# Tuning a nanobody against a fungal cyanovirin-N domain protein

The starting design was a 117-residue nanobody with no well-defined way of sitting on its target, a cyanovirin-N domain-containing protein from the mushroom family Strophariaceae. Every structure and outcome described here came from computation, and nothing was measured.

Target sequence, possibly a single domain of the protein: MDLITCDDINEAPGSLLQPRQAASVCGATCTTHCFTPSGGGPDPNECHVIADALRFDSQNIAPVFQIGNGTSNIVSLTFSSCTSFFLNQASTPLNYCRTDFANVIDFVAPNCQATQNAHGGLCLADDGRWFIQVQHS

Starting nanobody: QVQLAESGGGLVQPGGSLRLSCSASGGFSSILLMGWYRQAPGKQRELVASILGSEIGHTNYADSVKGRFTISRDNVEKRVYLEMNNLKPEDTAVYYCNAFKDLKFYWGQGTQVTVSS

Predicted starting complex, target first:
Amino acid sequence: MDLITCDDINEAPGSLLQPRQAASVCGATCTTHCFTPSGGGPDPNECHVIADALRFDSQNIAPVFQIGNGTSNIVSLTFSSCTSFFLNQASTPLNYCRTDFANVIDFVAPNCQATQNAHGGLCLADDGRWFIQVQHS
Amino acid sequence: QVQLAESGGGLVQPGGSLRLSCSASGGFSSILLMGWYRQAPGKQRELVASILGSEIGHTNYADSVKGRFTISRDNVEKRVYLEMNNLKPEDTAVYYCNAFKDLKFYWGQGTQVTVSS
């Protein structure tokens, strides 16, 4: 049973015109911080649609996507009430896995609405280089 | 929308200090992420430092400035500061304040910092 992971496909040097210094952060941990309840957060079911789309694209387009470090340092997805984005704060481009992105969205959205109204949150990389945010669109 | 204005740039000798300031209009308290980027001639714009909003407060720094630069946020004065100490010639660049709100980046006009003998 060979699941495609970001670590399995990071050996394609010579074909990239991007800086060879793009770092992979697939599988890296992040710490969830929920926003304070204010009402008007995203519906976790609609955030899950984004997560499922990422899982589908992982199998049908590519497991890995790149986030630049200049003016293109964000990747954002929106469905209905939910917007999820990955923001790169590092000095190099980053490669991330679509399935990891999906898993983070599926954790943050429902856990940042438990006994309170949905309010969104973010997952900050342990080294501070990037974060994923889930918010009302 | 957010409008940003930088100040505090100038010419300084190596080892000197500067303090950059950035004022933000248009909902300062609702801006989650603010920061400083810099661009030297012939190079891409790069992150220098960033600070998350009051709830989280986490700061992040480029490796090249850690221990020398400090970012801070003053919610009363609605400003973000960059304290730059022990400046080096390689710190010479145009420094831009930025804010991220509503899936858009907002940029100031930039302030020149020149470190030269």

Residues are numbered sequentially along each chain, without an antibody numbering scheme. Every substitution was made in the nanobody, and each trial was built on and compared with the incumbent, the best design up to that point.

## Trial 1: L32D

L32D, in CDR1, was computed to be strongly favorable and became the incumbent. With leucine, the nanobody could not be placed reliably. With aspartate it settled onto the target, and D32 hydrogen-bonded to target Q133. A carboxylate is a good acceptor for a glutamine amide, so this polar pairing may have helped fix the orientation.

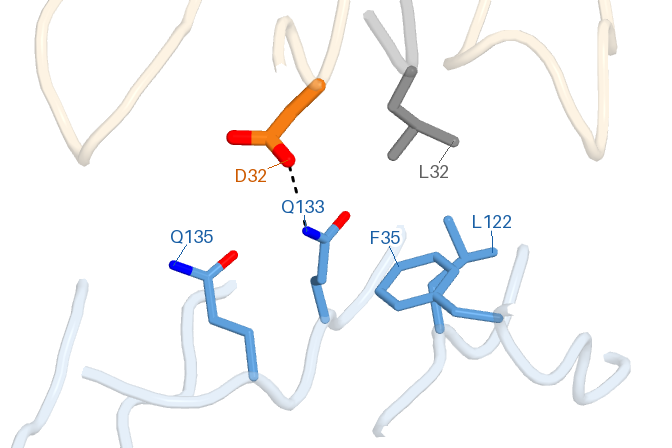
L32D near target F35, L122, Q133 and Q135, with the old side chain in gray, the new one in orange and target residues in blue. In every panel, a dashed line is a polar contact in that particular model; the text follows the consensus of the predictions, so the two can differ.

## Trial 2: L52F

The CDR2 substitution L52F was predicted to be damaging. Phenylalanine lay against the same hydrophobic patch as leucine had, target L122, L124 and F131. Elsewhere, D32 lost its bond to target Q133, L33 left target L87, and E55 left target F35. In this design, the larger ring seems to have cost neighboring contacts without finding new partners.

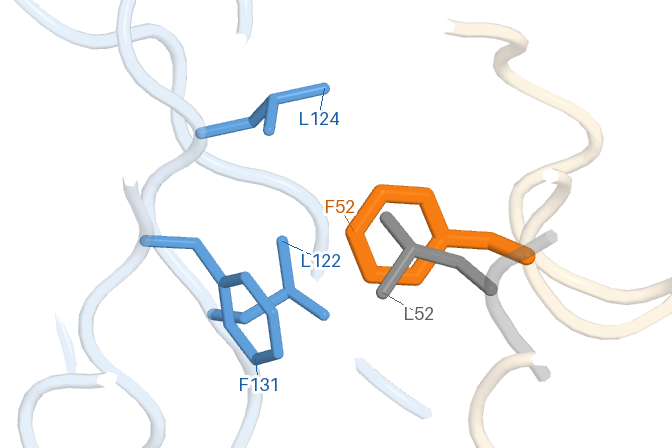
L52F beside target L122, L124 and F131.

## Trial 3: D32N/S50N

Combining D32N in CDR1 with S50N in CDR2 was computed to be highly unfavorable. The asparagines preserved the hydrogen bonds, from position 32 to target Q133 and from position 50 to target Q89. However, the pose shifted and the nanobody's L103 came away from target S76. Either the lost charge or the added bulk could have been responsible.

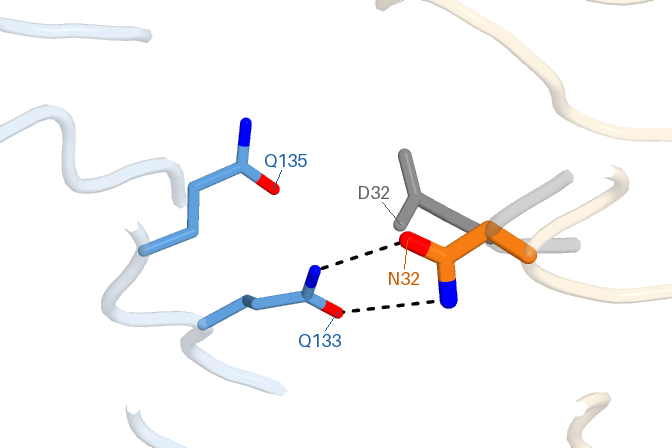
D32N with target Q133 and Q135.

## Trial 4: F100R

F100R, in CDR3, was predicted to be severely damaging. F100 had rested on target I74, F85 and L87, a nonpolar patch on the strands, and the arginine variant had no dependable pose. Those side chains offer nothing to compensate a buried positive charge, which probably explains the result.

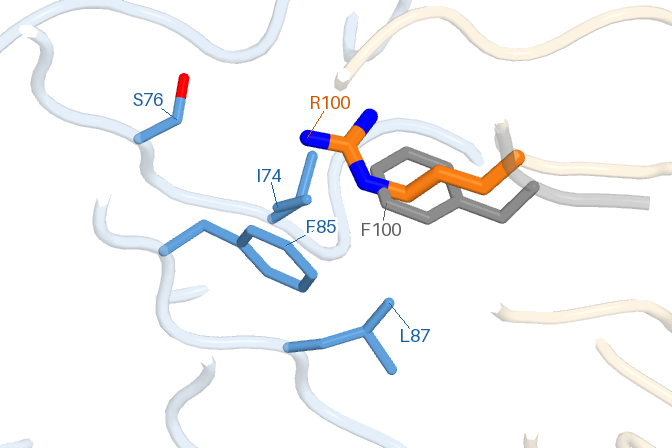
F100R by target I74, S76, F85 and L87.

## Trial 5: S50A

S50A was computed to be very unfavorable. The substitution removed only a hydroxyl, but that group had hydrogen-bonded to target Q89, and without it the model no longer placed the nanobody with confidence. This suggested that the small polar contact was an important anchor.

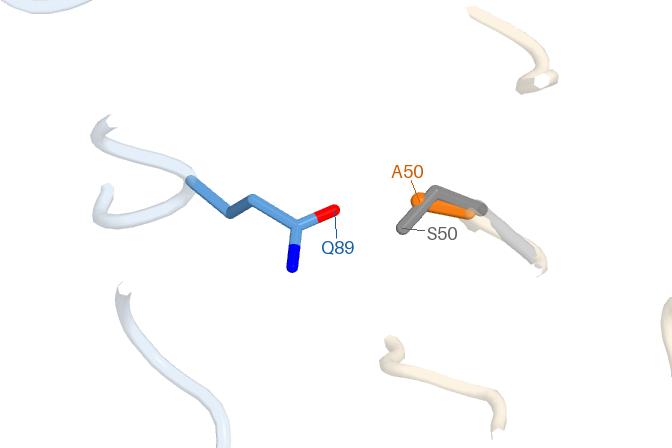
S50A near target Q89, with the variant laid onto the earlier design's pose.

## Trial 6: H58Q/F100Y

Together, H58Q in CDR2 and F100Y in CDR3 were predicted to be badly damaging. The nanobody adopted a different pose. H58 had leaned on target L124, whereas Q58 only grazed target Q116. Position 100 left target I74, F85 and L87 for F35, L122 and F131, and hydrogen-bonded to target Q133. These new contacts belonged to a poorer arrangement overall, and the trial could not show which substitution caused the move.

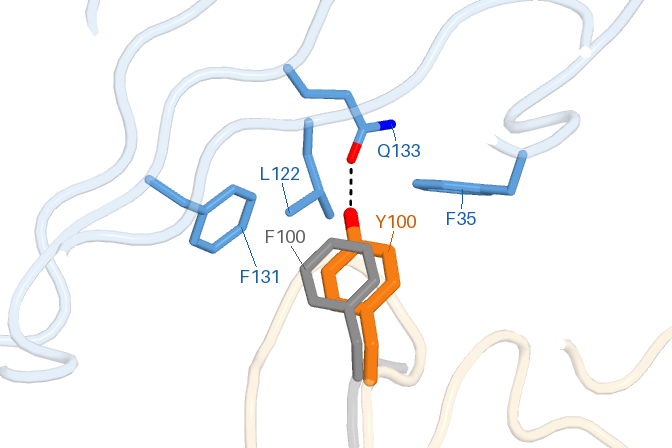
F100Y with target F35, L122, F131 and Q133, the old binder laid onto the new pose.

## Trial 7: S50Y/F105Q

Pairing S50Y with the CDR3 substitution F105Q was computed to be strongly unfavorable. S50 had bonded to target Q89, while F105 had only brushed target N73, I74 and L87. The variant had no reliable pose to inspect. Losing the serine was a plausible cause given S50A, though the glutamine may also have contributed.

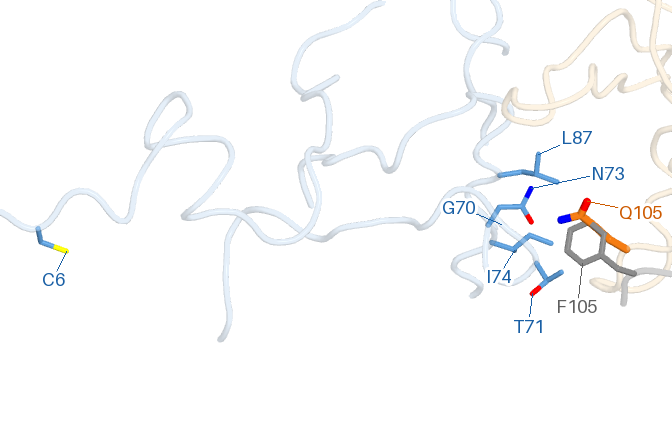
F105Q among target C6, G70, T71, N73, I74 and L87.

## Trial 8: L103V/F105Y

The CDR3 pair L103V/F105Y was predicted to be advantageous, and both substitutions entered the incumbent. L103 had pressed against target S76, T83 and F85, where the shorter valine made only light contact. Y105, in contrast, lay firmly against target N73 and I74 and hydrogen-bonded to N73.

Framework Y37 also gained a bond to the backbone of target G70, and H58 reached target G128, while E55 lost its hold on target F35 and T36. Tyrosine plausibly suited a spot that is part polar and part greasy, but the gain could be credited only to the pair.

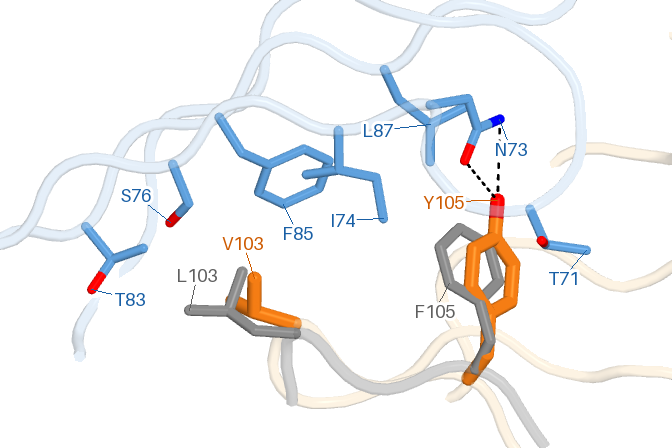
L103V and F105Y with target T71, N73, I74, S76, T83, F85 and L87.

## Trial 9: L52A/Y105F

L52A/Y105F was computed to be deeply unfavorable, and the predicted pose became uncertain. Alanine removed most of the side chain that had covered target L124 and F131, and phenylalanine lacked the hydroxyl for bonding to target N73. An earlier incumbent had docked with F105, which casts suspicion on L52A without isolating it.

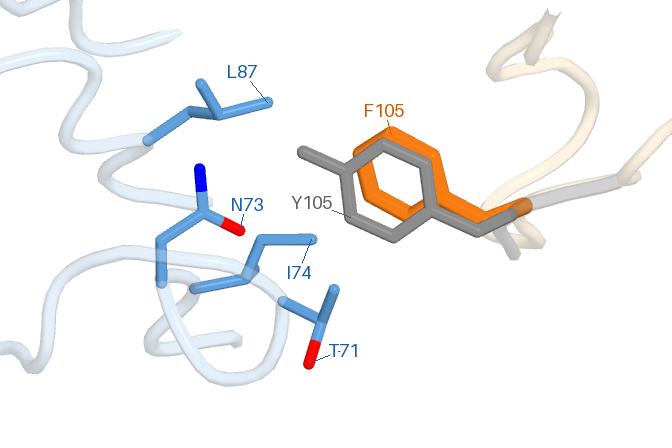
Y105F near target T71, N73, I74 and L87, with the variant laid onto the earlier design's pose.

## Trial 10: H58R

H58R was predicted to be tolerated, with no real gain, so histidine stayed. Arginine kept the contact with target L124 and traded the one with G128 for a hydrogen bond to the backbone of target D126. Meanwhile, Y37 lost its bond to target G70 and N60 left target Q89. The gains and losses may simply have canceled.

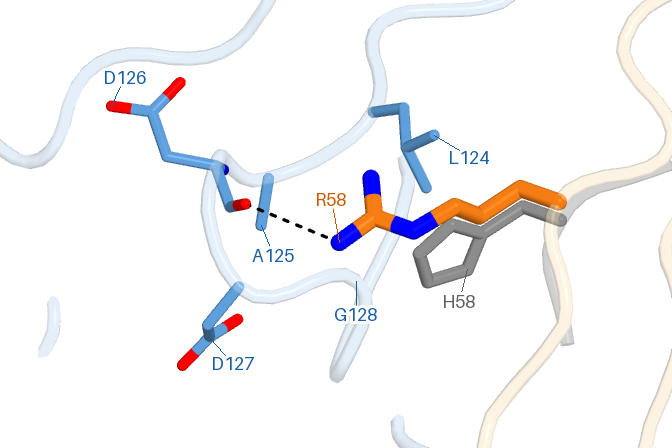
H58R alongside target L124, A125, D126, D127 and G128.

## Trial 11: S50Y

On its own, S50Y was computed to be highly unfavorable. The serine that had bonded to target Q89 was gone, and no convincing pose remained. Tyrosine also has a hydroxyl, but carries it much farther from the backbone. Taken with the alanine and asparagine variants, this suggested that position 50 needed to be both polar and very small.

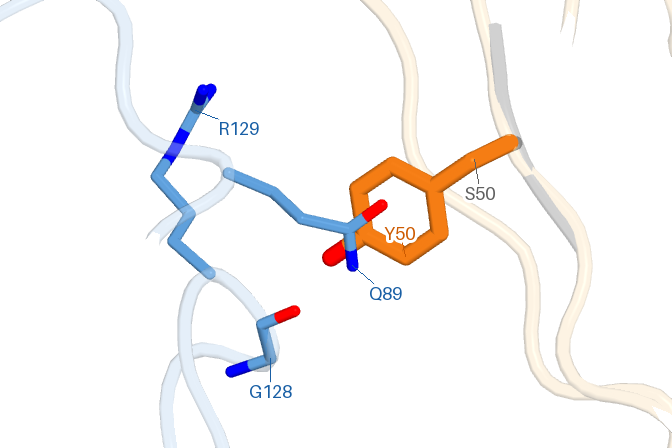
S50Y near target Q89, G128 and R129, with the variant laid onto the earlier design's pose.

## Trial 12: L52F/Y105W

L52F combined with Y105W was predicted to be severely damaging. F52 covered target L122 as well as L124 and F131, while W105 abandoned target N73 and I74 for L87. L33 moved from target L87 to F131, and the bonds from D32 to target Q133 and from Y37 to target G70 disappeared. The larger rings may have pushed these polar pairs out of register, though their separate shares were unclear.

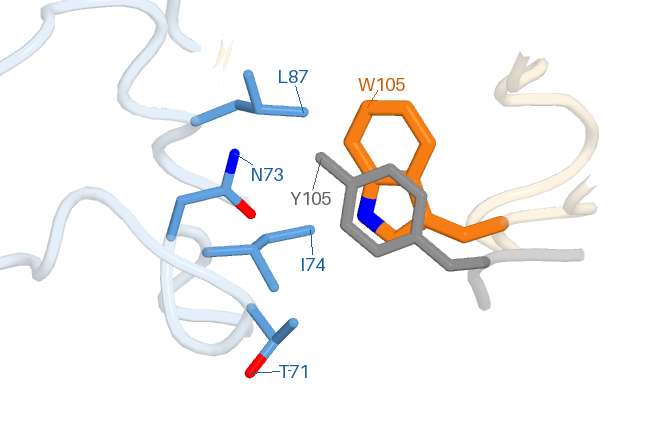
Y105W with target T71, N73, I74 and L87.

## Trial 13: F100Y

Made alone, F100Y was computed to be very unfavorable. Tyrosine stayed on target I74 and F85 but lost L87, and its hydroxyl found no hydrogen-bond partner on the target. I56 gained contact with target F35, but Y37 came away from target G70 and T71, and H58 from target G128. As with arginine, a polar group appeared to sit poorly on this hydrophobic patch.

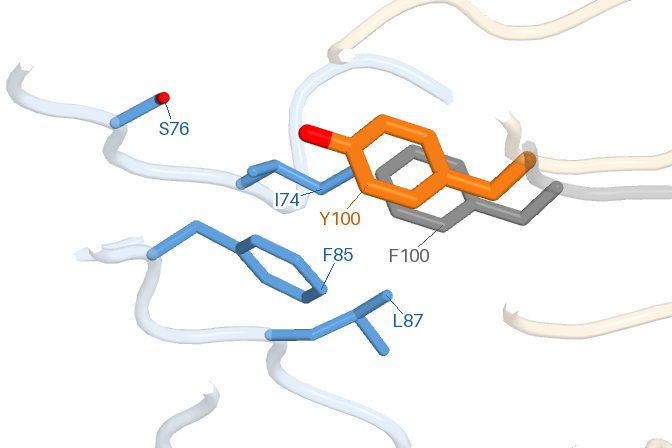
F100Y by target I74, S76, F85 and L87.

## Trial 14: D32V

D32V was predicted to be damaging. Valine could not hydrogen-bond to target Q133 and leaned on target F35 instead. L33 picked up target F131, while Y37 lost target G70 and N60 lost target Q89. Like the original leucine, this nonpolar residue did worse than aspartate, which supported a role for the polar link.

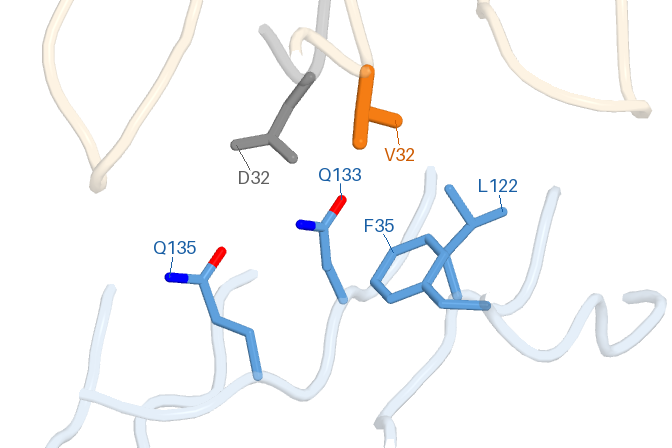
D32V near target F35, L122, Q133 and Q135.

## Trial 15: L33I

The CDR1 substitution L33I was computed to be strongly unfavorable. Leucine had nestled against target L87 and Q89, whereas isoleucine only skimmed target Q89 and F131. Y37 also lost target G70 and T71, and H58 lost target G128. The residues are isomers, so shape was the likely issue: isoleucine branches closer to the backbone and may not have filled the same space.

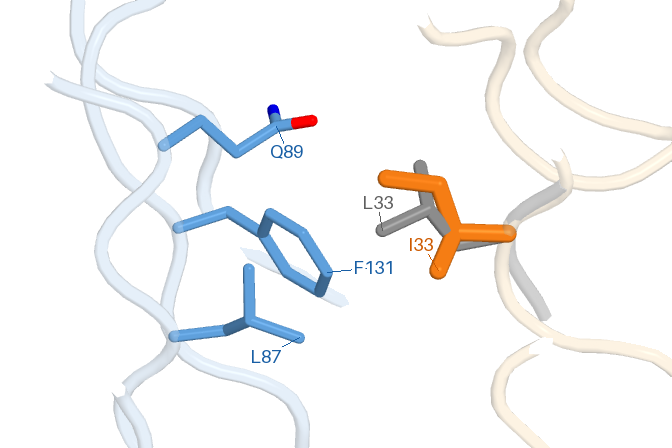
L33I with target L87, Q89 and F131.

## Trial 16: S30G/F100L

S30G in CDR1 together with F100L was predicted to be advantageous, and both were carried forward. Position 30 had no persistent target contact before or after. L100 kept target I74 and F85 but gave up L87, and L33 left target Q89. The nanobody's D63 lost a salt bridge to target R129, while its K66 no longer sat near that like charge.

These contacts did not clearly explain the gain. Leucine kept position 100 nonpolar and glycine may have relaxed CDR1, but neither was tested alone.

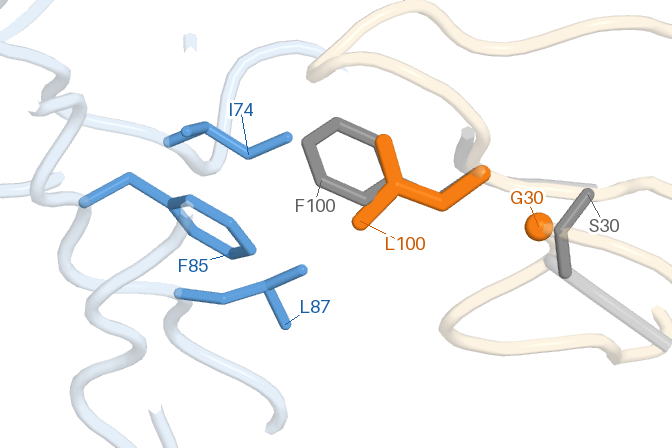
F100L and S30G, with target I74, F85 and L87.

## Trial 17: L52F

In this incumbent, L52F was predicted to be tolerated but brought no advantage, so leucine remained. Both side chains lay against target L122, L124 and F131. The losses elsewhere that had accompanied this substitution in trial 2 did not recur, suggesting that room for the ring depended on the rest of the interface.

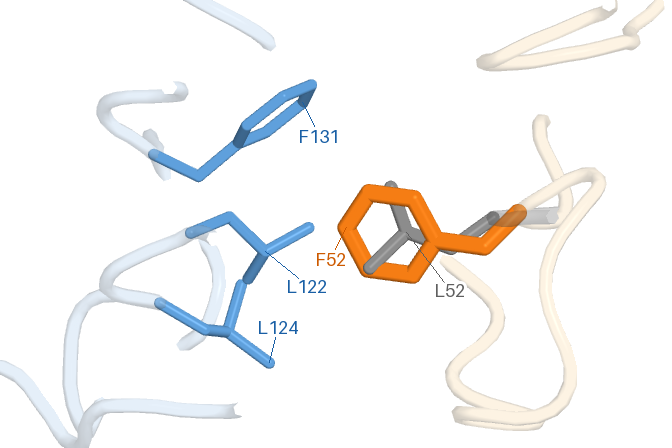
L52F against target L122, L124 and F131.

## Trial 18: L33M/L100I

L33M/L100I was computed to be highly unfavorable. M33 retained target L87 and added Q89, while I100 kept target I74 but exchanged F85 for L87. D32 gained contact with target F85, and Y105 with target T71 and the backbone of N73. The added contacts did not account for the decline. Losing position 100's cover of target F85 may have mattered, but the substitutions were not separated.

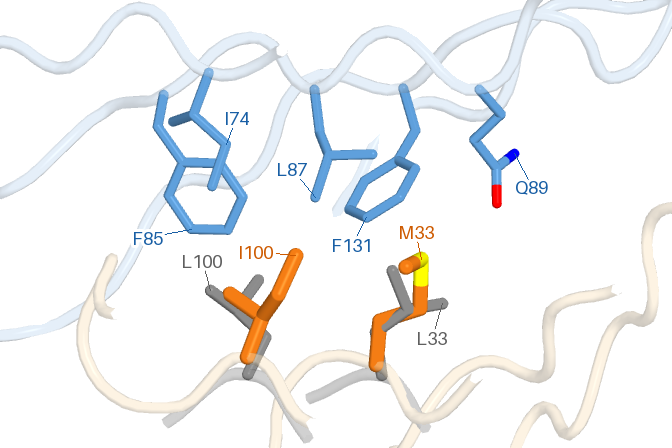
L100I and L33M with target I74, F85, L87, Q89 and F131.

## The resulting design

The best design overall came from trial 16 and carried S30G/L32D/F100L/L103V/F105Y. It was computed to be far more favorable than the start, with a confidently predicted interface.

Final nanobody: QVQLAESGGGLVQPGGSLRLSCSASGGFSGIDLMGWYRQAPGKQRELVASILGSEIGHTNYADSVKGRFTISRDNVEKRVYLEMNNLKPEDTAVYYCNALKDVKYYWGQGTQVTVSS

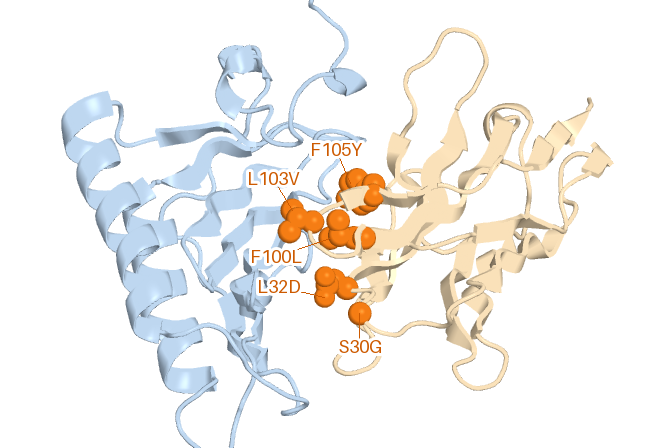
The whole final complex, with the target in pale blue, the nanobody in pale orange and side chains that differ from the start as orange spheres.

## What this target wants from a binder

The predictions favored nonpolar cover for the target's hydrophobic strand surfaces. On one patch, the nanobody's L100 met target I74 and F85, with V103 also on F85 and L33 on target L87. On the other, L52 covered target L122, L124 and F131, flanked by I56 and H58. Leucine served well at positions 33, 52 and 100. Phenylalanine at 52 was at best neutral, and arginine was an acceptable alternative at 58.

Around those patches, the models preferred well-placed polar groups: aspartate at 32 for target Q133, serine at 50 for target Q89, and tyrosine at 105 for target N73, although that tyrosine was never tested alone. Framework Y37, R45 and W107 met the target loop at T71, and E55 engaged target F35 and T36, but none of these was varied.

The predictions argued against charged or polar side chains at 100, nonpolar ones at 32, isoleucine at 33, and any of the tested replacements for S50. Extra contacts alone were a poor guide, and the favored designs combined well-shaped hydrophobic side chains with intact hydrogen bonds to target Q89 and Q133.